# Side-chain changes in a minibinder for a STAS/SEC14 domain protein

The target is a STAS/SEC14 domain-containing protein from *Microbulbifer*.

Target sequence: MPSSIEPLGEPVQEKAVSFQVRFNAATRVVNIGFFDRVDGAEKHAAVRQVAEKYGHLHPLLVLADVRKADIQMSLEERRALGSYIAHLPGISQGRFAVLHAPEYNANVVIDSAARKEGLALMEFVTEQAAEHWLIGDEH

Starting binder sequence: SPLNGETPEEERERYRLNIEQPRQIADAAEKVSGLPEGSPERKAAEAELQALIDGFTRFDKRAVAALQ

All structures and binding outcomes here are computed predictions, untested by experiment.

## Pro22→Met

Pro22→Met, in the binder's first helix, is predicted to be strongly beneficial. Proline rests against the target's Ser112 and Arg115. Methionine keeps both, reaches target residues Asp111, Leu121 and Glu123, and hydrogen bonds to Ser112 through its backbone.

The longer side chain probably fills this site better, and removing proline may regularize the helix. The binder also shifts, with its Tyr15 meeting the target's Met122 and its Asn18 losing hydrogen bonds to Arg115, so the gain may not be wholly local. This candidate becomes the parent for further changes.

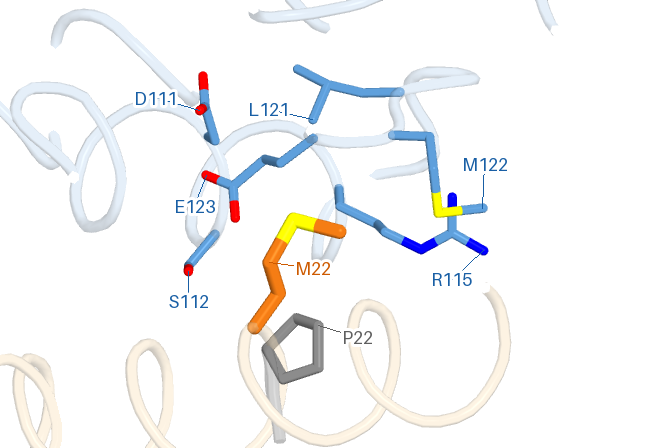
Pro22→Met, with the old side chain in gray, the new one in orange and target residues, including Asp111, Ser112, Arg115 and Leu121, in blue. Each close-up shows one of several predicted models, with close polar atoms joined by dashes; the description keeps to bonds found in a majority of the models.

## Leu3→Asp

Leu3→Asp, in the binder's opening loop, is predicted to be neutral. Leucine's contacts with the target's Gln128, Ala129 and His132 give way to a backbone hydrogen bond to Gln128, perhaps an even trade. The parent keeps leucine.

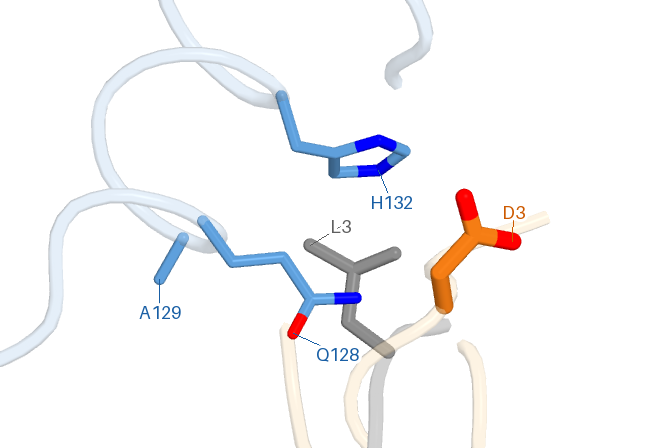
Leu3→Asp beside the target's Gln128, Ala129 and His132.

## Ile19→Gln

With Ile19→Gln in the first helix, the candidate is expected to be a weaker binder. Isoleucine lies against the target's Arg115 and Met122, which glutamine only grazes. Methionine and the carbon stem of arginine probably prefer a less polar neighbor. Other contacts come and go, including a lost hydrogen bond from binder Glu11 to target His132. Ile19 stays.

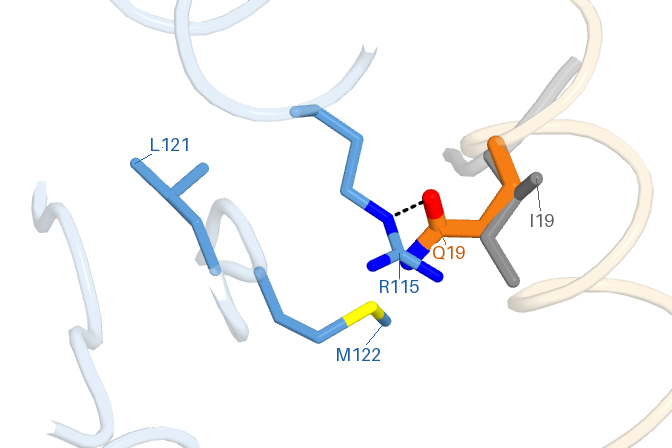
Ile19→Gln with the target's Arg115, Leu121 and Met122.

## Asp60→Leu

Asp60→Leu, in the second helix, is expected to give a stronger binder. Aspartate touches the target's Pro102 and Val125, whereas leucine sits against His100, Glu123 and Val125. A hydrophobic side chain plausibly suits the valine and avoids placing negative charge near Glu123.

Elsewhere, binder Phe56 gains contact with target Val108 and Glu123, while binder Asn18 loses a hydrogen bond to Glu123. Leu60 joins Met22 in the parent.

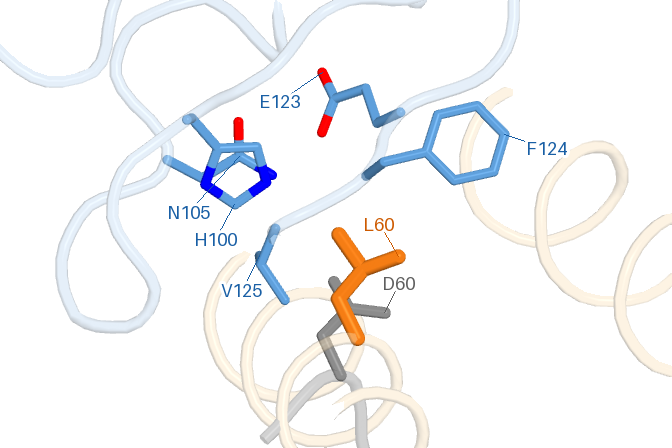
Asp60→Leu near the target's His100, Glu123 and Val125, with the old binder overlaid on the new pose.

## Ile19→Tyr

The prediction for Ile19→Tyr is neutral. Tyrosine covers the target's Arg115 and Met122 from the first helix, as isoleucine does. Alongside the glutamine result, this suggests that maintaining nonpolar contact matters more than its exact shape. The parent retains isoleucine.

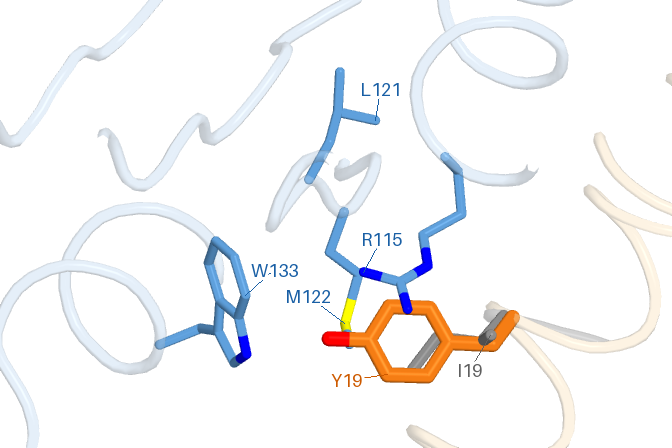
Ile19→Tyr near the target's Arg115, Met122 and Trp133.

## Leu3→Val

Leu3→Val leaves predicted binding about the same. The shorter side chain still reaches the target's His132 but loses Gln128 and Ala129, and binder Ser1 loses its backbone hydrogen bond to His132. These loop contacts seem to contribute little, and the change is not kept.

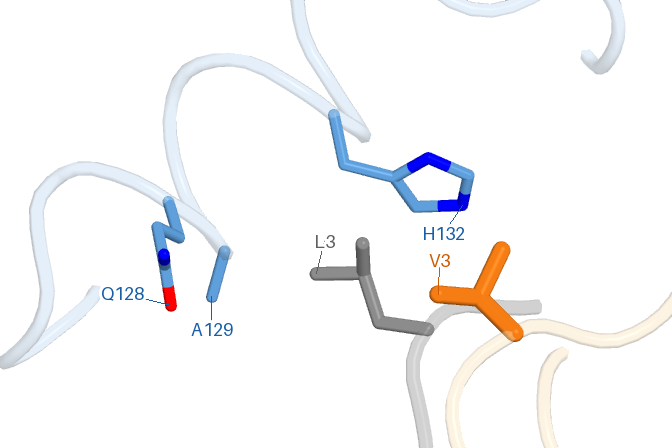
Leu3→Val with the target's Gln128, Ala129 and His132.

## Glu30→Lys

Glu30→Lys, a charge reversal in the first helix, is predicted to be strongly deleterious. Glutamate lies against the target's Arg79 and forms a salt bridge with its Lys116. Lysine finds no lasting partner, probably because those positive residues repel it.

The binder also shifts, losing distant contacts from its Leu3 and Glu11 to the target's His132. Glu30 remains in the parent.

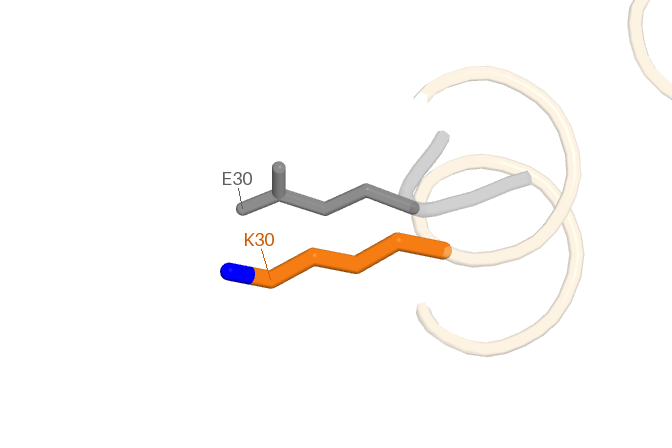
Glu30→Lys, with the old binder overlaid on the new pose and no target residue near enough to draw.

## Leu67→Val

At the end of the second helix, Leu67→Val is predicted to be neutral. Neither side chain consistently touches the target, which likely explains why trimming it matters so little. The parent is unchanged.

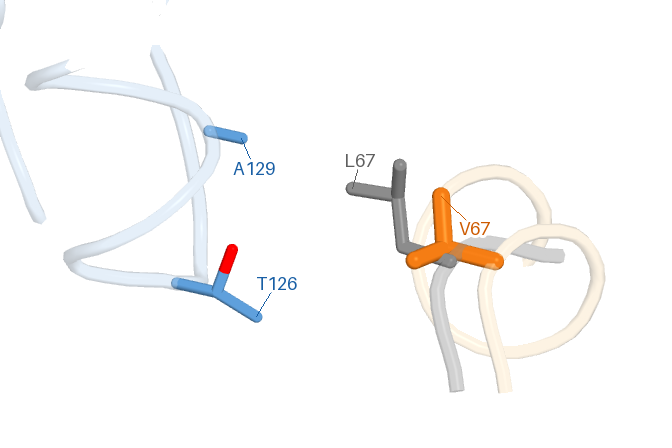
Leu67→Val with the target's Thr126 and Ala129.

## Asp27→Arg

Asp27→Arg, a charge reversal in the first helix, is expected to bind about as well as the parent. Aspartate's salt bridge to the target's Lys116 disappears, and arginine only brushes that residue. The bridge appears dispensable, perhaps because binder Glu30 also pairs with Lys116. Asp27 stays.

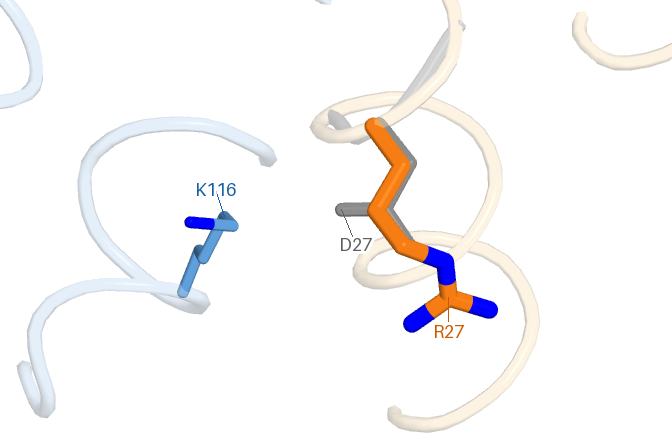
Asp27→Arg beside the target's Lys116.

## Lys61→Val

Lys61→Val, in the second helix, makes no appreciable difference to predicted binding. Both residues touch the target's Pro102, so valine may simply stand in for lysine's carbon chain. The parent keeps lysine.

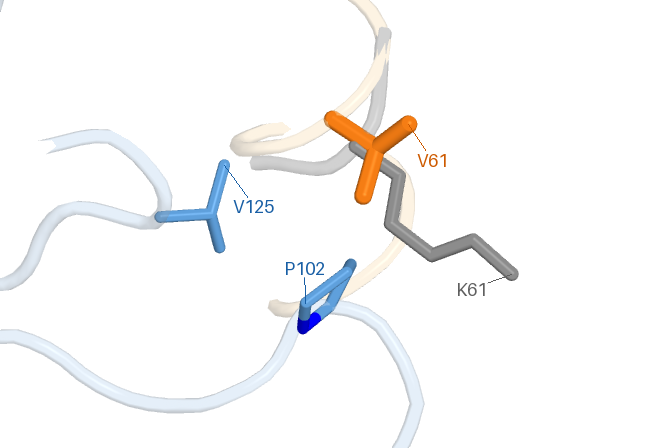
Lys61→Val near the target's Pro102 and Val125.

## Val64→Glu

The candidate with Val64→Glu, in the second helix, is expected to be a stronger binder. Valine leans on the target's Val125 and Thr126. Glutamate contacts target Phe124, Val125 and Ala129, and hydrogen bonds to the backbone of Val125 and Thr126 as well as the Thr126 side chain.

A carboxylate readily accepts hydrogen bonds from backbone amides and hydroxyls, so it probably satisfies polar groups on this target loop that valine cannot. Glu64 is carried forward with Met22 and Leu60.

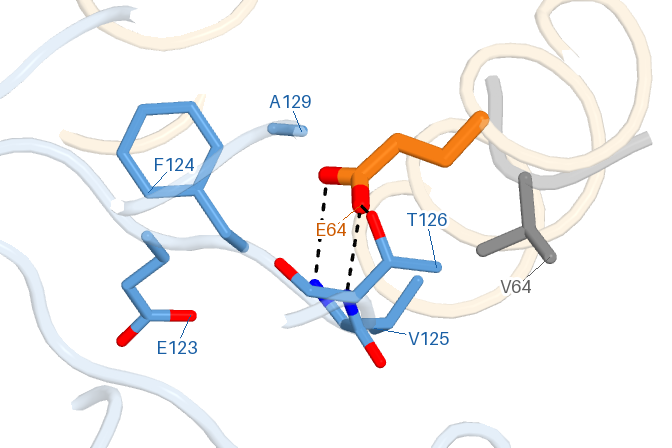
Val64→Glu with the target's Phe124, Val125, Thr126 and Ala129.

## Tyr15→Trp

Tyr15→Trp, in the first helix, is predicted to be neutral. Either ring rests on the target's Met122 and Trp133, and the larger one finds no new partner. Tyrosine is retained.

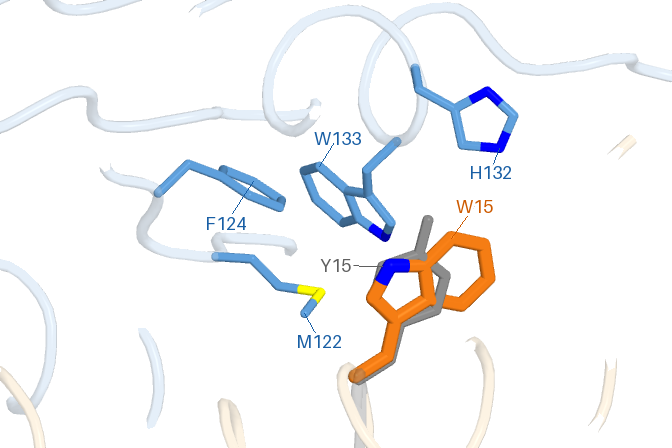
Tyr15→Trp near the target's Met122, His132 and Trp133.

## Glu37→Asp

Glu37→Asp, in the loop between the binder's helices, is expected to leave binding unchanged. Glutamate sits near the target's similarly charged Glu76, while the shorter aspartate makes no persistent contact. Any repulsion was probably mild, and the parent keeps Glu37.

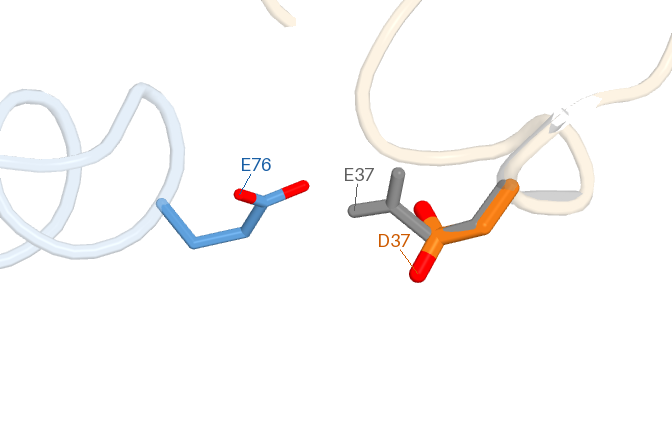
Glu37→Asp with the target's Glu76.

## Leu60→Phe

Leu60→Phe, in the second helix, is predicted to be deleterious. Phenylalanine keeps leucine's contacts with the target's His100, Glu123 and Val125 and adds Phe124. Binder Phe56 loses target Glu123, although binder Met22 gains it and binder Thr57 reaches target Glu103.

The contacts alone do not explain the decline; the rigid ring may fit less comfortably than leucine. Leu60 stays.

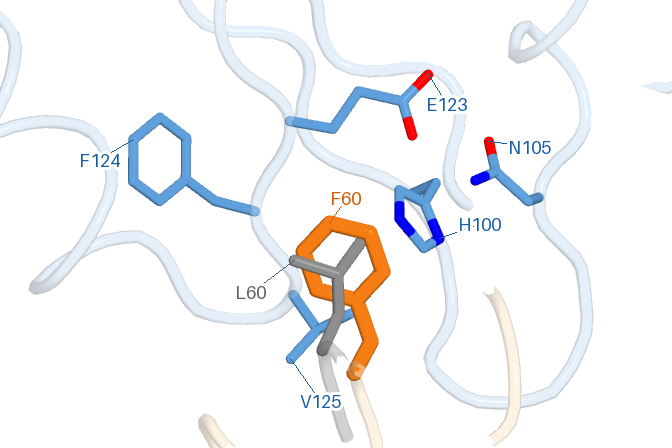
Leu60→Phe among the target's His100, Glu123, Phe124 and Val125.

## Arg42→Leu

With Arg42→Leu in the second helix, the candidate is expected to be a comparable binder. Arginine forms a salt bridge with the target's Glu76, and leucine has no stable contact to replace it. Water may screen this charge pair enough that it contributes little. The change is set aside.

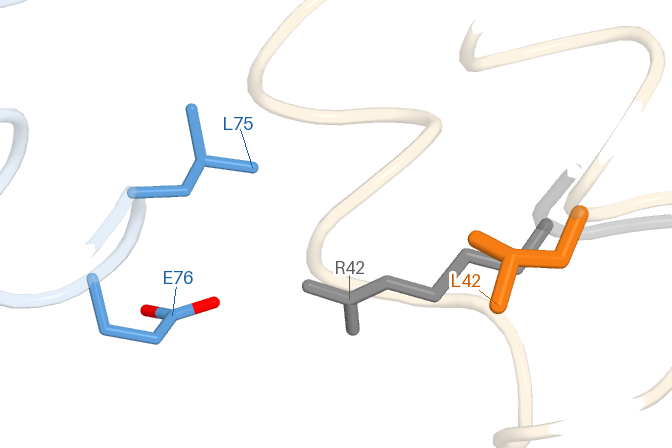
Arg42→Leu near the target's Leu75 and Glu76.

## Gln68→Phe

Gln68→Phe, at the binder's C-terminus, is predicted to be neutral. Glutamine skims the target's Thr126 and Gln128, and phenylalanine meets them more fully. A chain end may be too mobile to profit from that contact. Glutamine remains.

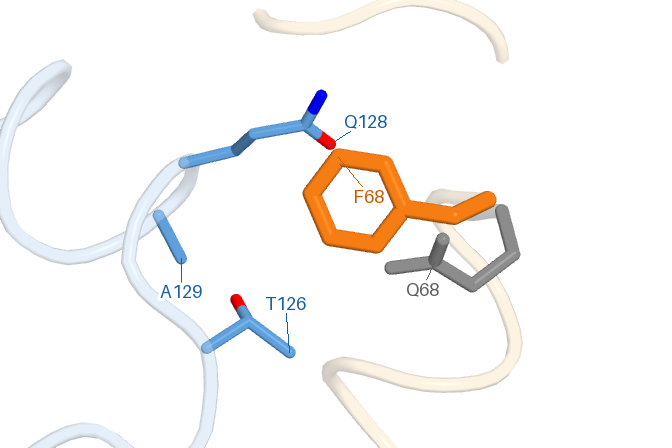
Gln68→Phe beside the target's Thr126, Gln128 and Ala129.

## Tyr15→Phe

Predicted binding holds steady with Tyr15→Phe. This first-helix ring keeps the target's Met122 and Trp133 and also touches its Glu138. Tyrosine's hydroxyl appears unnecessary, but with no gain the parent stays as it is.

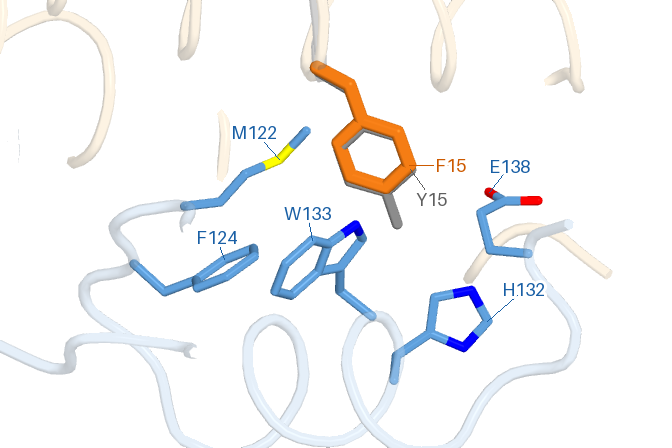
Tyr15→Phe with the target's Met122, Trp133 and Glu138.

## Pro22→Met, Asp60→Leu and Val64→Glu together

The best candidate carries these three changes. Its interface is modelled with confidence, and it is expected to be a much stronger binder than the starting design.

Final binder sequence: SPLNGETPEEERERYRLNIEQMRQIADAAEKVSGLPEGSPERKAAEAELQALIDGFTRFLKRAEAALQ

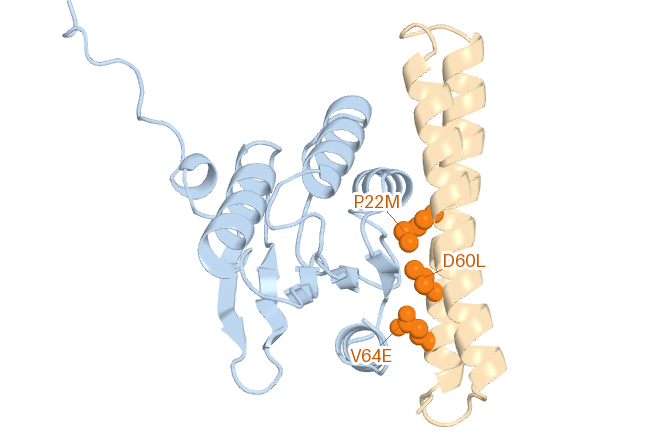
The final complex, with the target in pale blue, the binder in pale orange and the side chains that differ from the start as orange spheres.

## What this target wants from a binder

On the binder's first helix, the predictions favor methionine over proline at position 22, reaching across the target's Asp111, Ser112, Arg115 and Leu121. They also favor glutamate at 30, facing target Arg79 and Lys116. Around target Met122, isoleucine or tyrosine serves at binder position 19, and tyrosine, tryptophan or phenylalanine at 15.

On the second helix, they favor a medium-sized hydrophobic residue such as leucine at 60, against target His100, Glu123 and Val125. At 64, they favor a hydrogen bond acceptor such as glutamate for the target's Val125 and Thr126.

The choices predicted to be worth avoiding are proline at 22 and lysine at 30 above all, along with glutamine at 19 and aspartate or phenylalanine at 60. The changes tried near the chain ends, in the connecting loop and at 61 are predicted to be neutral, as is losing the salt bridge from either binder Asp27 or Arg42.